Student: The target is a DUF2218 domain-containing protein from Alphaproteobacteria.
Target sequence: MSTIAAKVATPNGGKYVRQVCKHWSHKFEVEVEGDTGKVHFPSAVTTMAGDEEGIAIEITGEDKATLERLTEVVANHIDRFAFREGSLNYEWSWQ
Starting nanobody, numbered sequentially along the chain: QVQLQESGGGLVQAGGSLRLSCAASEHTGFALALGWFRQAPGKEREFVAAIKWISGKTYYADSVKGRFTISRDNAKRTQYLQMSSLKPEDTAVYYCAASTRSGSVTSPENYNYWGQGTQVTVSS

Folding the sequences together gives this model.
Amino acid sequence: MSTIAAKVATPNGGKYVRQVCKHWSHKFEVEVEGDTGKVHFPSAVTTMAGDEEGIAIEITGEDKATLERLTEVVANHIDRFAFREGSLNYEWSWQ
Amino acid sequence: QVQLQESGGGLVQAGGSLRLSCAASEHTGFALALGWFRQAPGKEREFVAAIKWISGKTYYADSVKGRFTISRDNAKRTQYLQMSSLKPEDTAVYYCAASTRSGSVTSPENYNYWGQGTQVTVSS
Repeated sequence: MSTIAAKVATPNGGKYVRQVCKHWSHKFEVEVEGDTGKVHFPSAVTTMAGDEEGIAIEITGEDKATLERLTEVVANHIDRFAFREGSLNYEWSWQ
Repeated sequence: QVQLQESGGGLVQAGGSLRLSCAASEHTGFALALGWFRQAPGKEREFVAAIKWISGKTYYADSVKGRFTISRDNAKRTQYLQMSSLKPEDTAVYYCAASTRSGSVTSPENYNYWGQGTQVTVSS
């Protein structure tokens, strides 16, 4: 089991987490509590939490190559909801 | 299910120090804020300290500023309250708490997970 994580600065973190979790609830098992969520992908689980300071993201799974690909998937989906504020800065790091 | 467990309470003389710990039962990225509250006999539960998970910003009640320090260890998913220069007025049951919502860190109603509490007694 490996974990890759990022923190992203944005004043709209809670909103984006709720929007992304709602979007993914049509495809995957999603657990939501307040401004936090957990998305069960076939080979990994991602958790997201958002507030007025930003978004914290963790992706956990067994295959590092899959996790690296999922970082792009997660970032691209958040970016769709964040299109009006320009680019968000994702600094992914292995835990 | 997130469960919080405090440890480190006890009896200490005035001027002494204690370190409280609060561990979460599961690895989750759910908490947005971690906090400490305390309740003395015959008084209302009051805010002590909090840390926001994402920014790392810390908040303290005026009565403890400069004496208490809240911190966290991300790898262990544990928060700590280092208490120094303890006074008899600090005697209380101390509760750790976690929130999954944006909002005021000083408001107990914003926290949806609570520990069982640990007694701190400061003798003269």
No binding has been measured here; every structure and every effect discussed is a computed prediction.

Student: The first design makes two CDR1 and CDR2 mutations, Phe30→Tyr and Ile54→Ala. Phe30 only grazes the target's Thr36, Thr47 and Ala49. Ile54 packs against target Gly50, Asp51, Gly54, Ile55 and Ala56, and its backbone hydrogen-bonds to Lys7. What happens?

Tutor: The design ranks far worse in silico, so the starting nanobody remains the incumbent. The model can't place the complex with confidence, which leaves no new contacts to read. Alanine offers much less hydrophobic surface than isoleucine, a likely problem, though the pair can't be separated.

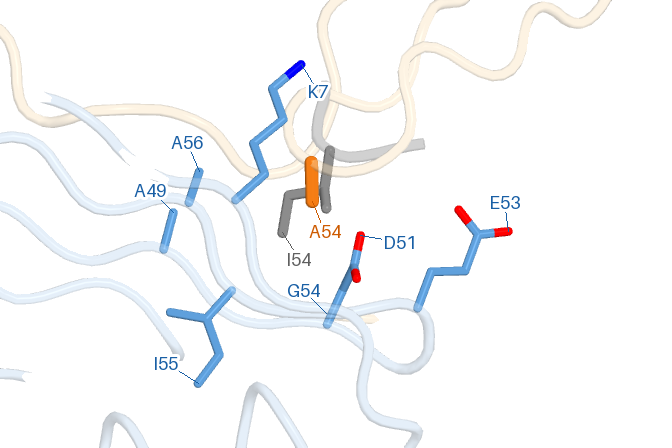
Close-up of Ile54→Ala near target residues Lys7, Ala49, Asp51, Glu53, Gly54, Ile55 and Ala56, with the old side chain gray, the new one orange and the target blue. Each close-up shows one of several predicted models, with close polar atoms joined by dashes; the description keeps to bonds found in a majority of the models.

Student: Next come Trp53→Asn in CDR2 and Asn112→Arg in CDR3. Trp53 hydrogen-bonds to target Lys7 through its backbone, and Asn112 hydrogen-bonds to target Glu33.

Tutor: This design outperforms the starting nanobody in silico, and both mutations carry forward. Asn53 keeps the backbone bond to Lys7, while Arg112 packs against Glu33 and forms a salt bridge with it. Elsewhere, Ile54 loses its backbone bond to Lys7 and its packing on Asp51, and Ser102 loses a hydrogen bond to Asp35. Pairing a positive side chain with the acidic Glu33 probably helps, but the two mutations were not tested apart.

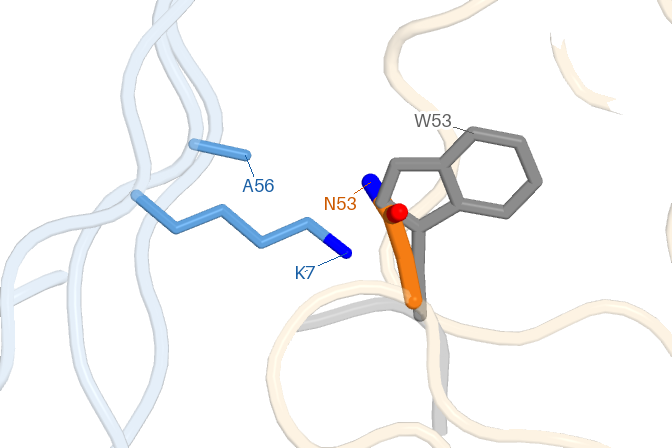
Close-up of Trp53→Asn near target residues Lys7 and Ala56.

Student: Three mutations now: Leu32→Phe in CDR1, with Asn53→His and Ile54→Trp in CDR2. Leu32 packs on the target's Thr36, Ala49, Gly50 and Asp51. Asn53 holds Lys7 through its backbone, and Ile54 sits against Gly50, Glu53, Gly54, Ile55 and Ala56.

Tutor: The prediction is strongly deleterious, and the incumbent stays. No reliable pose emerges, so the new contacts are unknown. All three new side chains are aromatic, and two replace smaller aliphatic ones; bulk may be the trouble, but nothing shows which mutation matters most.

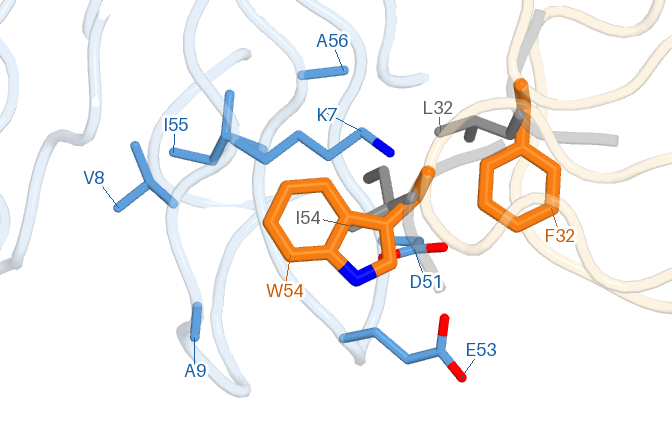
Close-up of Ile54→Trp and Leu32→Phe near target residues Lys7, Val8, Ala9, Asp51, Glu53, Ile55 and Ala56.

Student: What about two CDR1 mutations, Gly29→Asn and Leu32→Arg? Gly29 has only slight contact with target Glu58, while Leu32 still packs on Thr36, Ala49, Gly50 and Asp51.

Tutor: It ranks far worse in silico than the incumbent, which is retained. Again the predicted complex is too uncertain to interpret. Arginine swaps a hydrophobic side chain for a charged one, which plausibly costs packing despite the nearby Asp51.

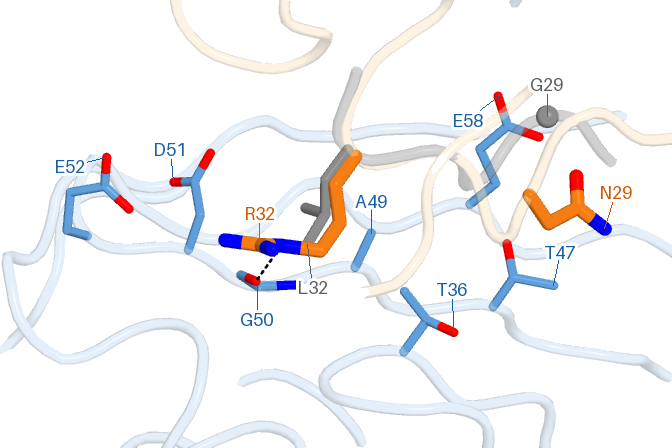
Close-up of Leu32→Arg and Gly29→Asn near target residues Thr36, Thr47, Ala49, Gly50, Asp51, Glu52 and Glu58.

Student: Suppose both positions stay hydrophobic: Leu32→Met in CDR1 and Ile54→Phe in CDR2. The old residues make the same packing contacts as before.

Tutor: Even so, the design underperforms in silico by a large margin, and the incumbent holds. The model commits to no dependable arrangement. Hydrophobic character alone may not be enough, with size or shape perhaps mattering too, but this pair can't say at which position.

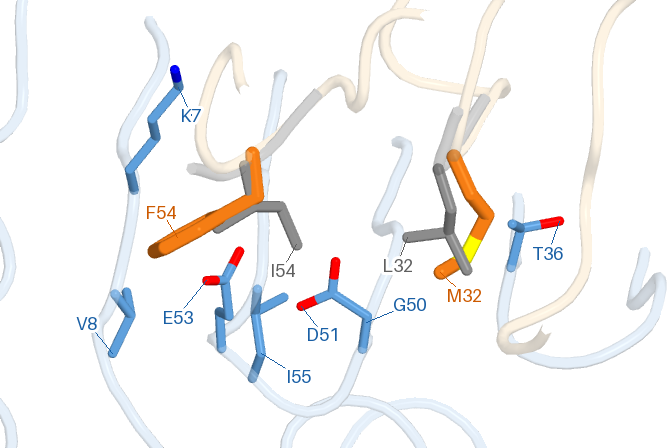
Close-up of Ile54→Phe and Leu32→Met near target residues Lys7, Val8, Thr36, Gly50, Asp51, Glu53 and Ile55.

Student: Now CDR3: Arg101→Gly, Ser102→Arg and Tyr113→His. Arg101 lightly touches target Asp35, Ser102 hydrogen-bonds to Glu52, and Tyr113 grazes Glu33.

Tutor: The combination is predicted to be neutral, so the incumbent is kept. Arg102 forms a salt bridge with Asp35 but lies near the target's like-charged Arg18. His113 packs on Glu33 and hydrogen-bonds to it, Thr100 also gains a bond to Glu33, and Ile54 regains packing on Asp51. Against that, Arg112 loses its salt bridge with Glu33. Gains and losses of charge pairing may roughly cancel.

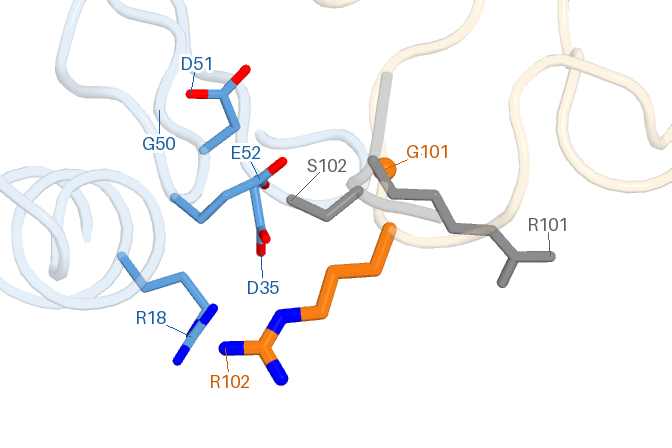
Close-up of Ser102→Arg and Arg101→Gly near target residues Arg18, Asp35, Gly50, Asp51 and Glu52.

Student: Does Ser102→Arg fare differently beside Leu32→Asn? Leu32 packs on Thr36, Ala49, Gly50 and Asp51; Ser102 bonds to Glu52.

Tutor: This one ranks far worse in silico, leaving the incumbent unchanged. Asn32 hydrogen-bonds to the backbone of Gly50. Arg102 again pairs with Asp35, near Arg18, and packs on Asp35 and Asp51. Phe30 gains packing on Lys38, while Ile54 loses Gly50. Polar asparagine gives up Leu32's hydrophobic packing, but the contacts don't fully explain so large a drop.

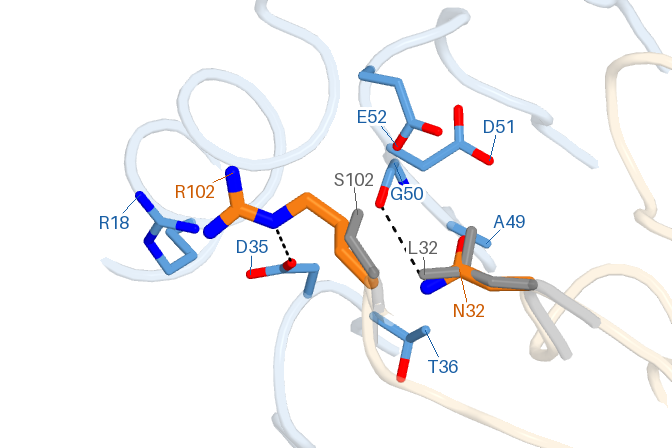
Close-up of Leu32→Asn and Ser102→Arg near target residues Arg18, Asp35, Thr36, Ala49, Gly50, Asp51 and Glu52.

Student: The next design spans three loops: Phe30→Asn, Ile54→Asn and Tyr113→Phe. Phe30 and Tyr113 touch the target only lightly, at Thr36, Thr47 and Ala49 and at Glu33 respectively. Ile54 packs on Gly50, Glu53, Gly54, Ile55 and Ala56.

Tutor: It is predicted to be strongly deleterious, so none of the three is adopted. Asn54 gains hydrogen bonds to Asp51 and the backbone of Gly54, plus a bond from its own backbone to Lys7. Asn30 still only grazes its neighbors, and Phe113 packs on Glu33. His27 now bonds to Glu58, and Ser102 to Asp35. Those extra polar contacts evidently don't compensate; losing Ile54's hydrophobic packing is a likely cost.

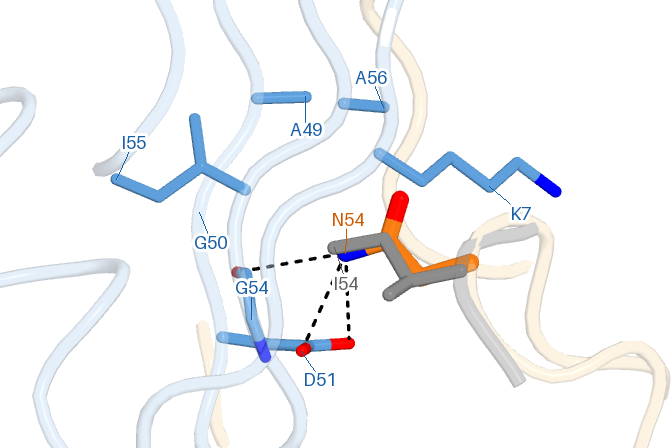
Close-up of Ile54→Asn near target residues Lys7, Ala49, Gly50, Asp51, Gly54, Ile55 and Ala56.

Student: Try Phe30→Leu in CDR1 with Ser55→Lys in CDR2. Phe30 makes those same light contacts, and Ser55 packs on target Glu53 and hydrogen-bonds to it.

Tutor: The pair ranks better in silico and becomes the new incumbent, with both mutations retained. Leu30 packs on Thr47 and Met48. Lys55 packs on Glu53 and bonds to it through its backbone. Lys52 gains a salt bridge with Asp51, and Asn53 a side-chain bond to Lys7, though Ile54 loses packing on Gly50 and Ala56. A positive charge at 55 plausibly suits this acidic patch; the separate contributions remain unknown.

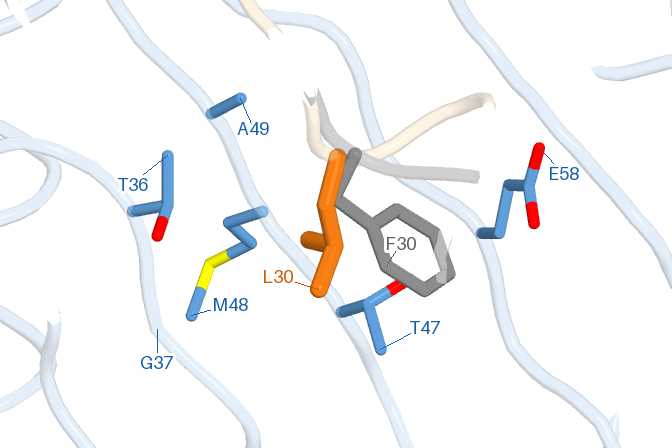
Close-up of Phe30→Leu near target residues Thr36, Gly37, Thr47, Met48, Ala49 and Glu58.

Student: Leu32→Asn returns, now with Arg112→His in CDR3. Leu32 packs on Ala49, Gly50 and Asp51; Arg112 packs on Glu33 and holds it in a salt bridge.

Tutor: Here the prediction is about neutral, and the incumbent stays. Asn32 bonds to the backbone of Gly50, and His112 still packs on Glu33, with a hydrogen bond replacing the salt bridge. Ser102 gains hydrogen bonds to Asp35 and packing on Asp51, while Asn53 loses its side-chain bond to Lys7. The new polar contacts may offset what is lost, so asparagine at 32 is not always costly.

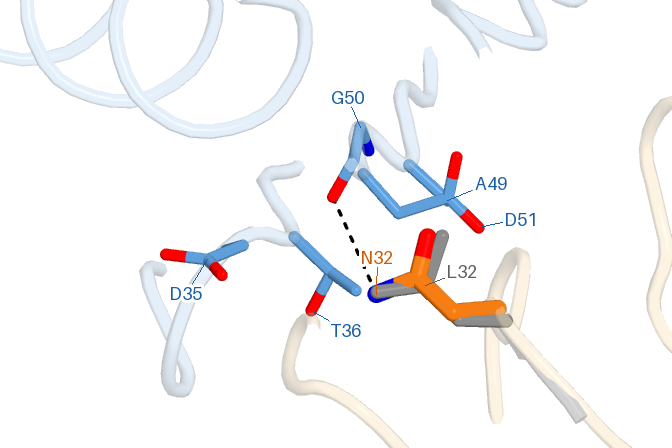
Close-up of Leu32→Asn near target residues Asp35, Thr36, Ala49, Gly50 and Asp51.

Student: And Ile54→Met in CDR2 with Tyr113→Trp in CDR3? Ile54 packs on Glu53, Gly54 and Ile55, and Tyr113 on Glu33.

Tutor: That design ranks worse in silico, so the incumbent survives. Met54 actually reaches more of the target, packing on Lys7, Glu53, Gly54, Ile55 and Ala56, with a backbone bond to Lys7. Trp113 merely grazes Glu33. Ser102 gains contacts with Asp35 and Asp51, but Lys52 loses its salt bridges with Asp51 and Glu53, and Asn53 its side-chain bond to Lys7. The lost charge pairing is a plausible cause.

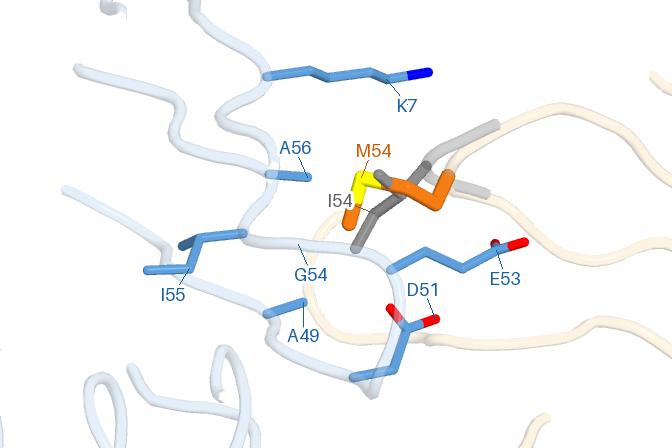
Close-up of Ile54→Met near target residues Lys7, Ala49, Asp51, Glu53, Gly54, Ile55 and Ala56.

Student: Two charge changes in CDR3 follow: Ser102→Lys and Arg112→Asp. Ser102 hydrogen-bonds to Glu52, and Arg112 has its salt bridge and packing with Glu33.

Tutor: Together they underperform in silico, and neither is kept. Lys102 packs on Asp35 and Asp51 and bonds to Asp35 through its backbone, but Asp112 has no lasting contact with the target. Leu30 gains packing on Ala49, and Tyr113 a bond to Glu33. A negative side chain can't replace arginine's attraction to Glu33, which probably hurts.

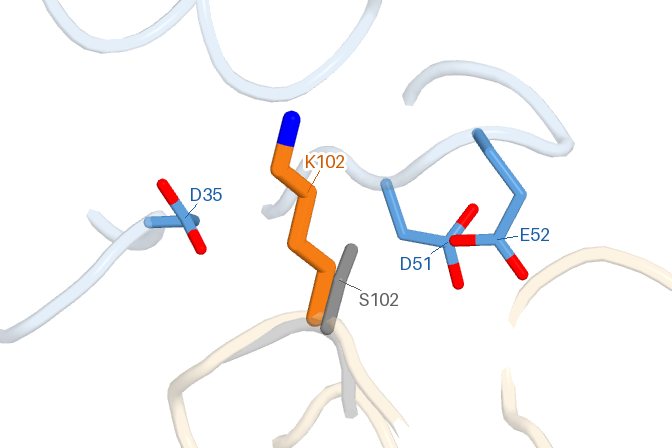
Close-up of Ser102→Lys near target residues Asp35, Asp51 and Glu52.

Student: Next are Gly29→Phe and Ala31→Gly in CDR1, plus Lys52→Arg in CDR2. Neither CDR1 residue has a steady contact. Lys52 forms salt bridges with Asp51, Glu52 and Glu53 and packs on Glu53.

Tutor: This trio ranks higher in silico and replaces the incumbent, carrying all three mutations forward. Arg52 preserves every one of Lys52's contacts. Phe29 finds no steady partner, and Gly31 just brushes Ala49. Nearby, Thr28 gains a hydrogen bond to Lys38, and Leu30 packs on Ala49. These modest changes don't clearly explain the gain or show which mutation drives it.

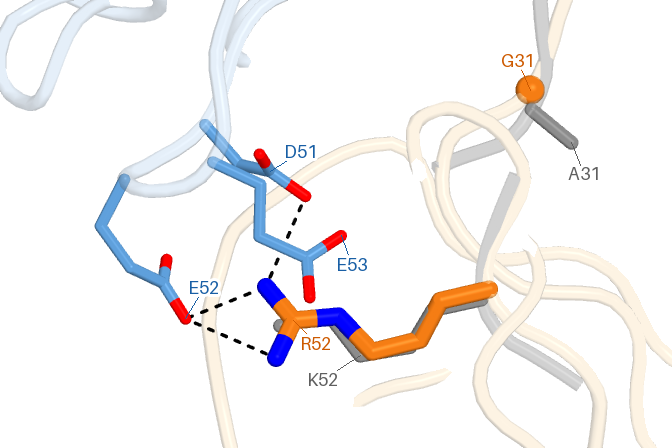
Close-up of Lys52→Arg and Ala31→Gly near target residues Asp51, Glu52 and Glu53.

Student: Can Ile54→Lys work alongside Arg112→Gln? Ile54 packs on Glu53, Gly54, Ile55 and Ala56, and Arg112 pairs with Glu33.

Tutor: The design is predicted to be highly deleterious, and the incumbent remains. Its pose is too doubtful to yield contacts. Lysine replaces a hydrophobic side chain with a charged one, and glutamine removes the positive charge facing Glu33; either could contribute.

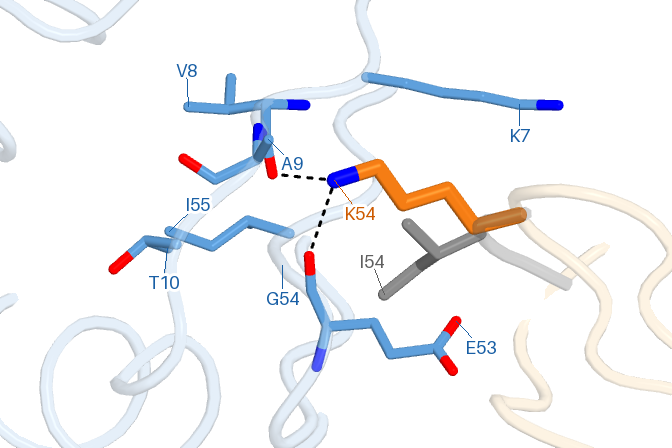
Close-up of Ile54→Lys near target residues Lys7, Val8, Ala9, Thr10, Glu53, Gly54 and Ile55.

Student: What if Leu32→Asn and Ser102→Arg are joined by Asn53→Leu? Leu32 packs on Ala49, Gly50 and Asp51, Asn53 bonds to Lys7 through both backbone and side chain, and Ser102 bonds to Glu52.

Tutor: It ranks far worse in silico, and the incumbent is untouched. No trustworthy pose is available. Leucine cannot supply Asn53's side-chain hydrogen bond, a possible cost, but the other two mutations also did badly together on an earlier incumbent.

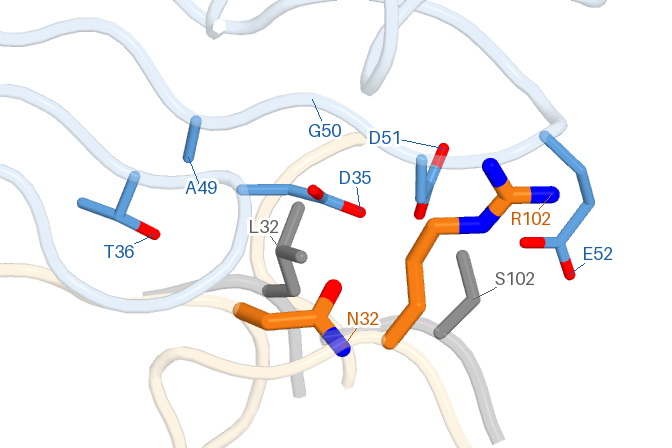
Close-up of Leu32→Asn and Ser102→Arg near target residues Asp35, Thr36, Ala49, Gly50, Asp51 and Glu52.

Student: Then Leu32→His in CDR1 and Arg52→Tyr in CDR2. Leu32 has the same packing, and Arg52 its salt bridges with Asp51, Glu52 and Glu53.

Tutor: By a wide margin this underperforms in silico, so the incumbent stands. His32 packs on Asp51 and hydrogen-bonds to it, but Tyr52 only skims the three acidic residues. Thr28 loses its bond to Lys38, Leu30 loses packing on Met48 and Ala49, and Glu26 comes near the like-charged Glu58. Neutral tyrosine can't form arginine's salt bridges, a likely part of the loss.

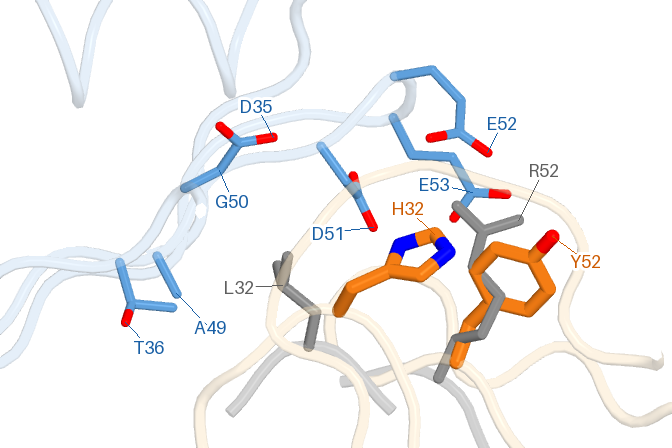
Close-up of Leu32→His and Arg52→Tyr near target residues Asp35, Thr36, Ala49, Gly50, Asp51, Glu52 and Glu53.

Student: Consider Thr28→Arg and Leu30→Tyr, both in CDR1. Thr28 hydrogen-bonds to target Lys38, and Leu30 packs on Thr47, Met48, Ala49, Ala56 and Glu58.

Tutor: The pair ranks worse in silico and is not adopted. Arg28 barely meets Thr47, Tyr30 has no steady contact, and Asn53 loses its side-chain bond to Lys7. Losing Leu30's hydrophobic packing probably matters, and a positive charge at 28 is a poor match for Lys38.

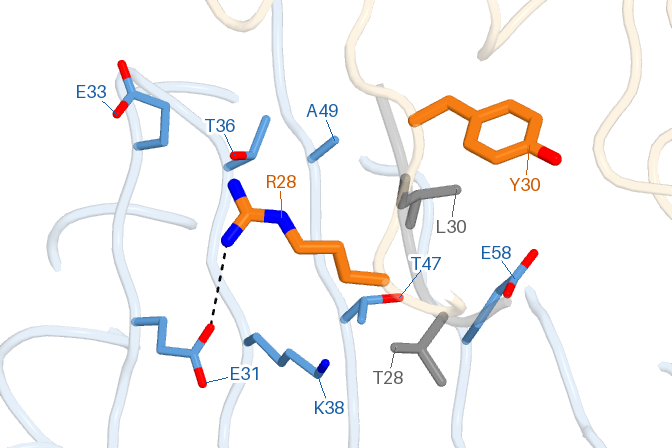
Close-up of Leu30→Tyr and Thr28→Arg near target residues Glu31, Glu33, Thr36, Lys38, Thr47, Ala49 and Glu58.

Student: So which design finishes best?

Tutor: The incumbent carrying Gly29→Phe, Phe30→Leu, Ala31→Gly, Lys52→Arg, Trp53→Asn, Ser55→Lys and Asn112→Arg. It ranks far better in silico than the starting nanobody, with a confidently predicted interface.
Final nanobody: QVQLQESGGGLVQAGGSLRLSCAASEHTFLGLALGWFRQAPGKEREFVAAIRNIKGKTYYADSVKGRFTISRDNAKRTQYLQMSSLKPEDTAVYYCAASTRSGSVTSPENYRYWGQGTQVTVSS

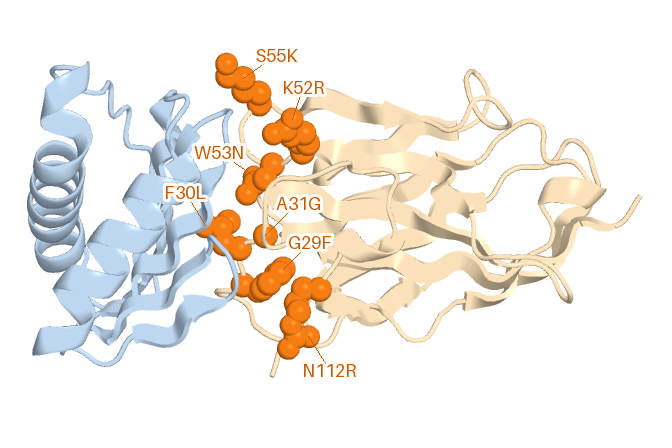
The whole final complex, target pale blue and nanobody pale orange, with side chains that differ from the start shown as orange spheres.

Student: What does this target want from a binder?

Tutor: The predictions favor a hydrophobic core flanked by positive charge. Ile54 is the clearest case for keeping a residue: alanine, asparagine, lysine, methionine, phenylalanine and tryptophan all appear in designs that rank worse, though always with other mutations. Leu32 also looks worth keeping, but less firmly, since asparagine is neutral in one pairing. At 30, leucine packs well, whereas tyrosine and asparagine appear only in losing designs.

Around that core, the target's acidic residues favor arginine or lysine at 52, lysine at 55 and arginine at 112. Histidine at 112 is tolerated in one pairing; aspartate and glutamine sit in losing ones. Asn53 suits Lys7, and Thr28 can bond to Lys38. At 102, serine is the safe choice, as arginine and lysine bring no predicted gain.

What to avoid, then, is polar or charged replacements at 54, loss of positive charge at 52 or 112, and counting hydrogen bonds as if each were a gain. Phe29 comes with an improvement that its contacts don't explain, so it is a weaker lesson.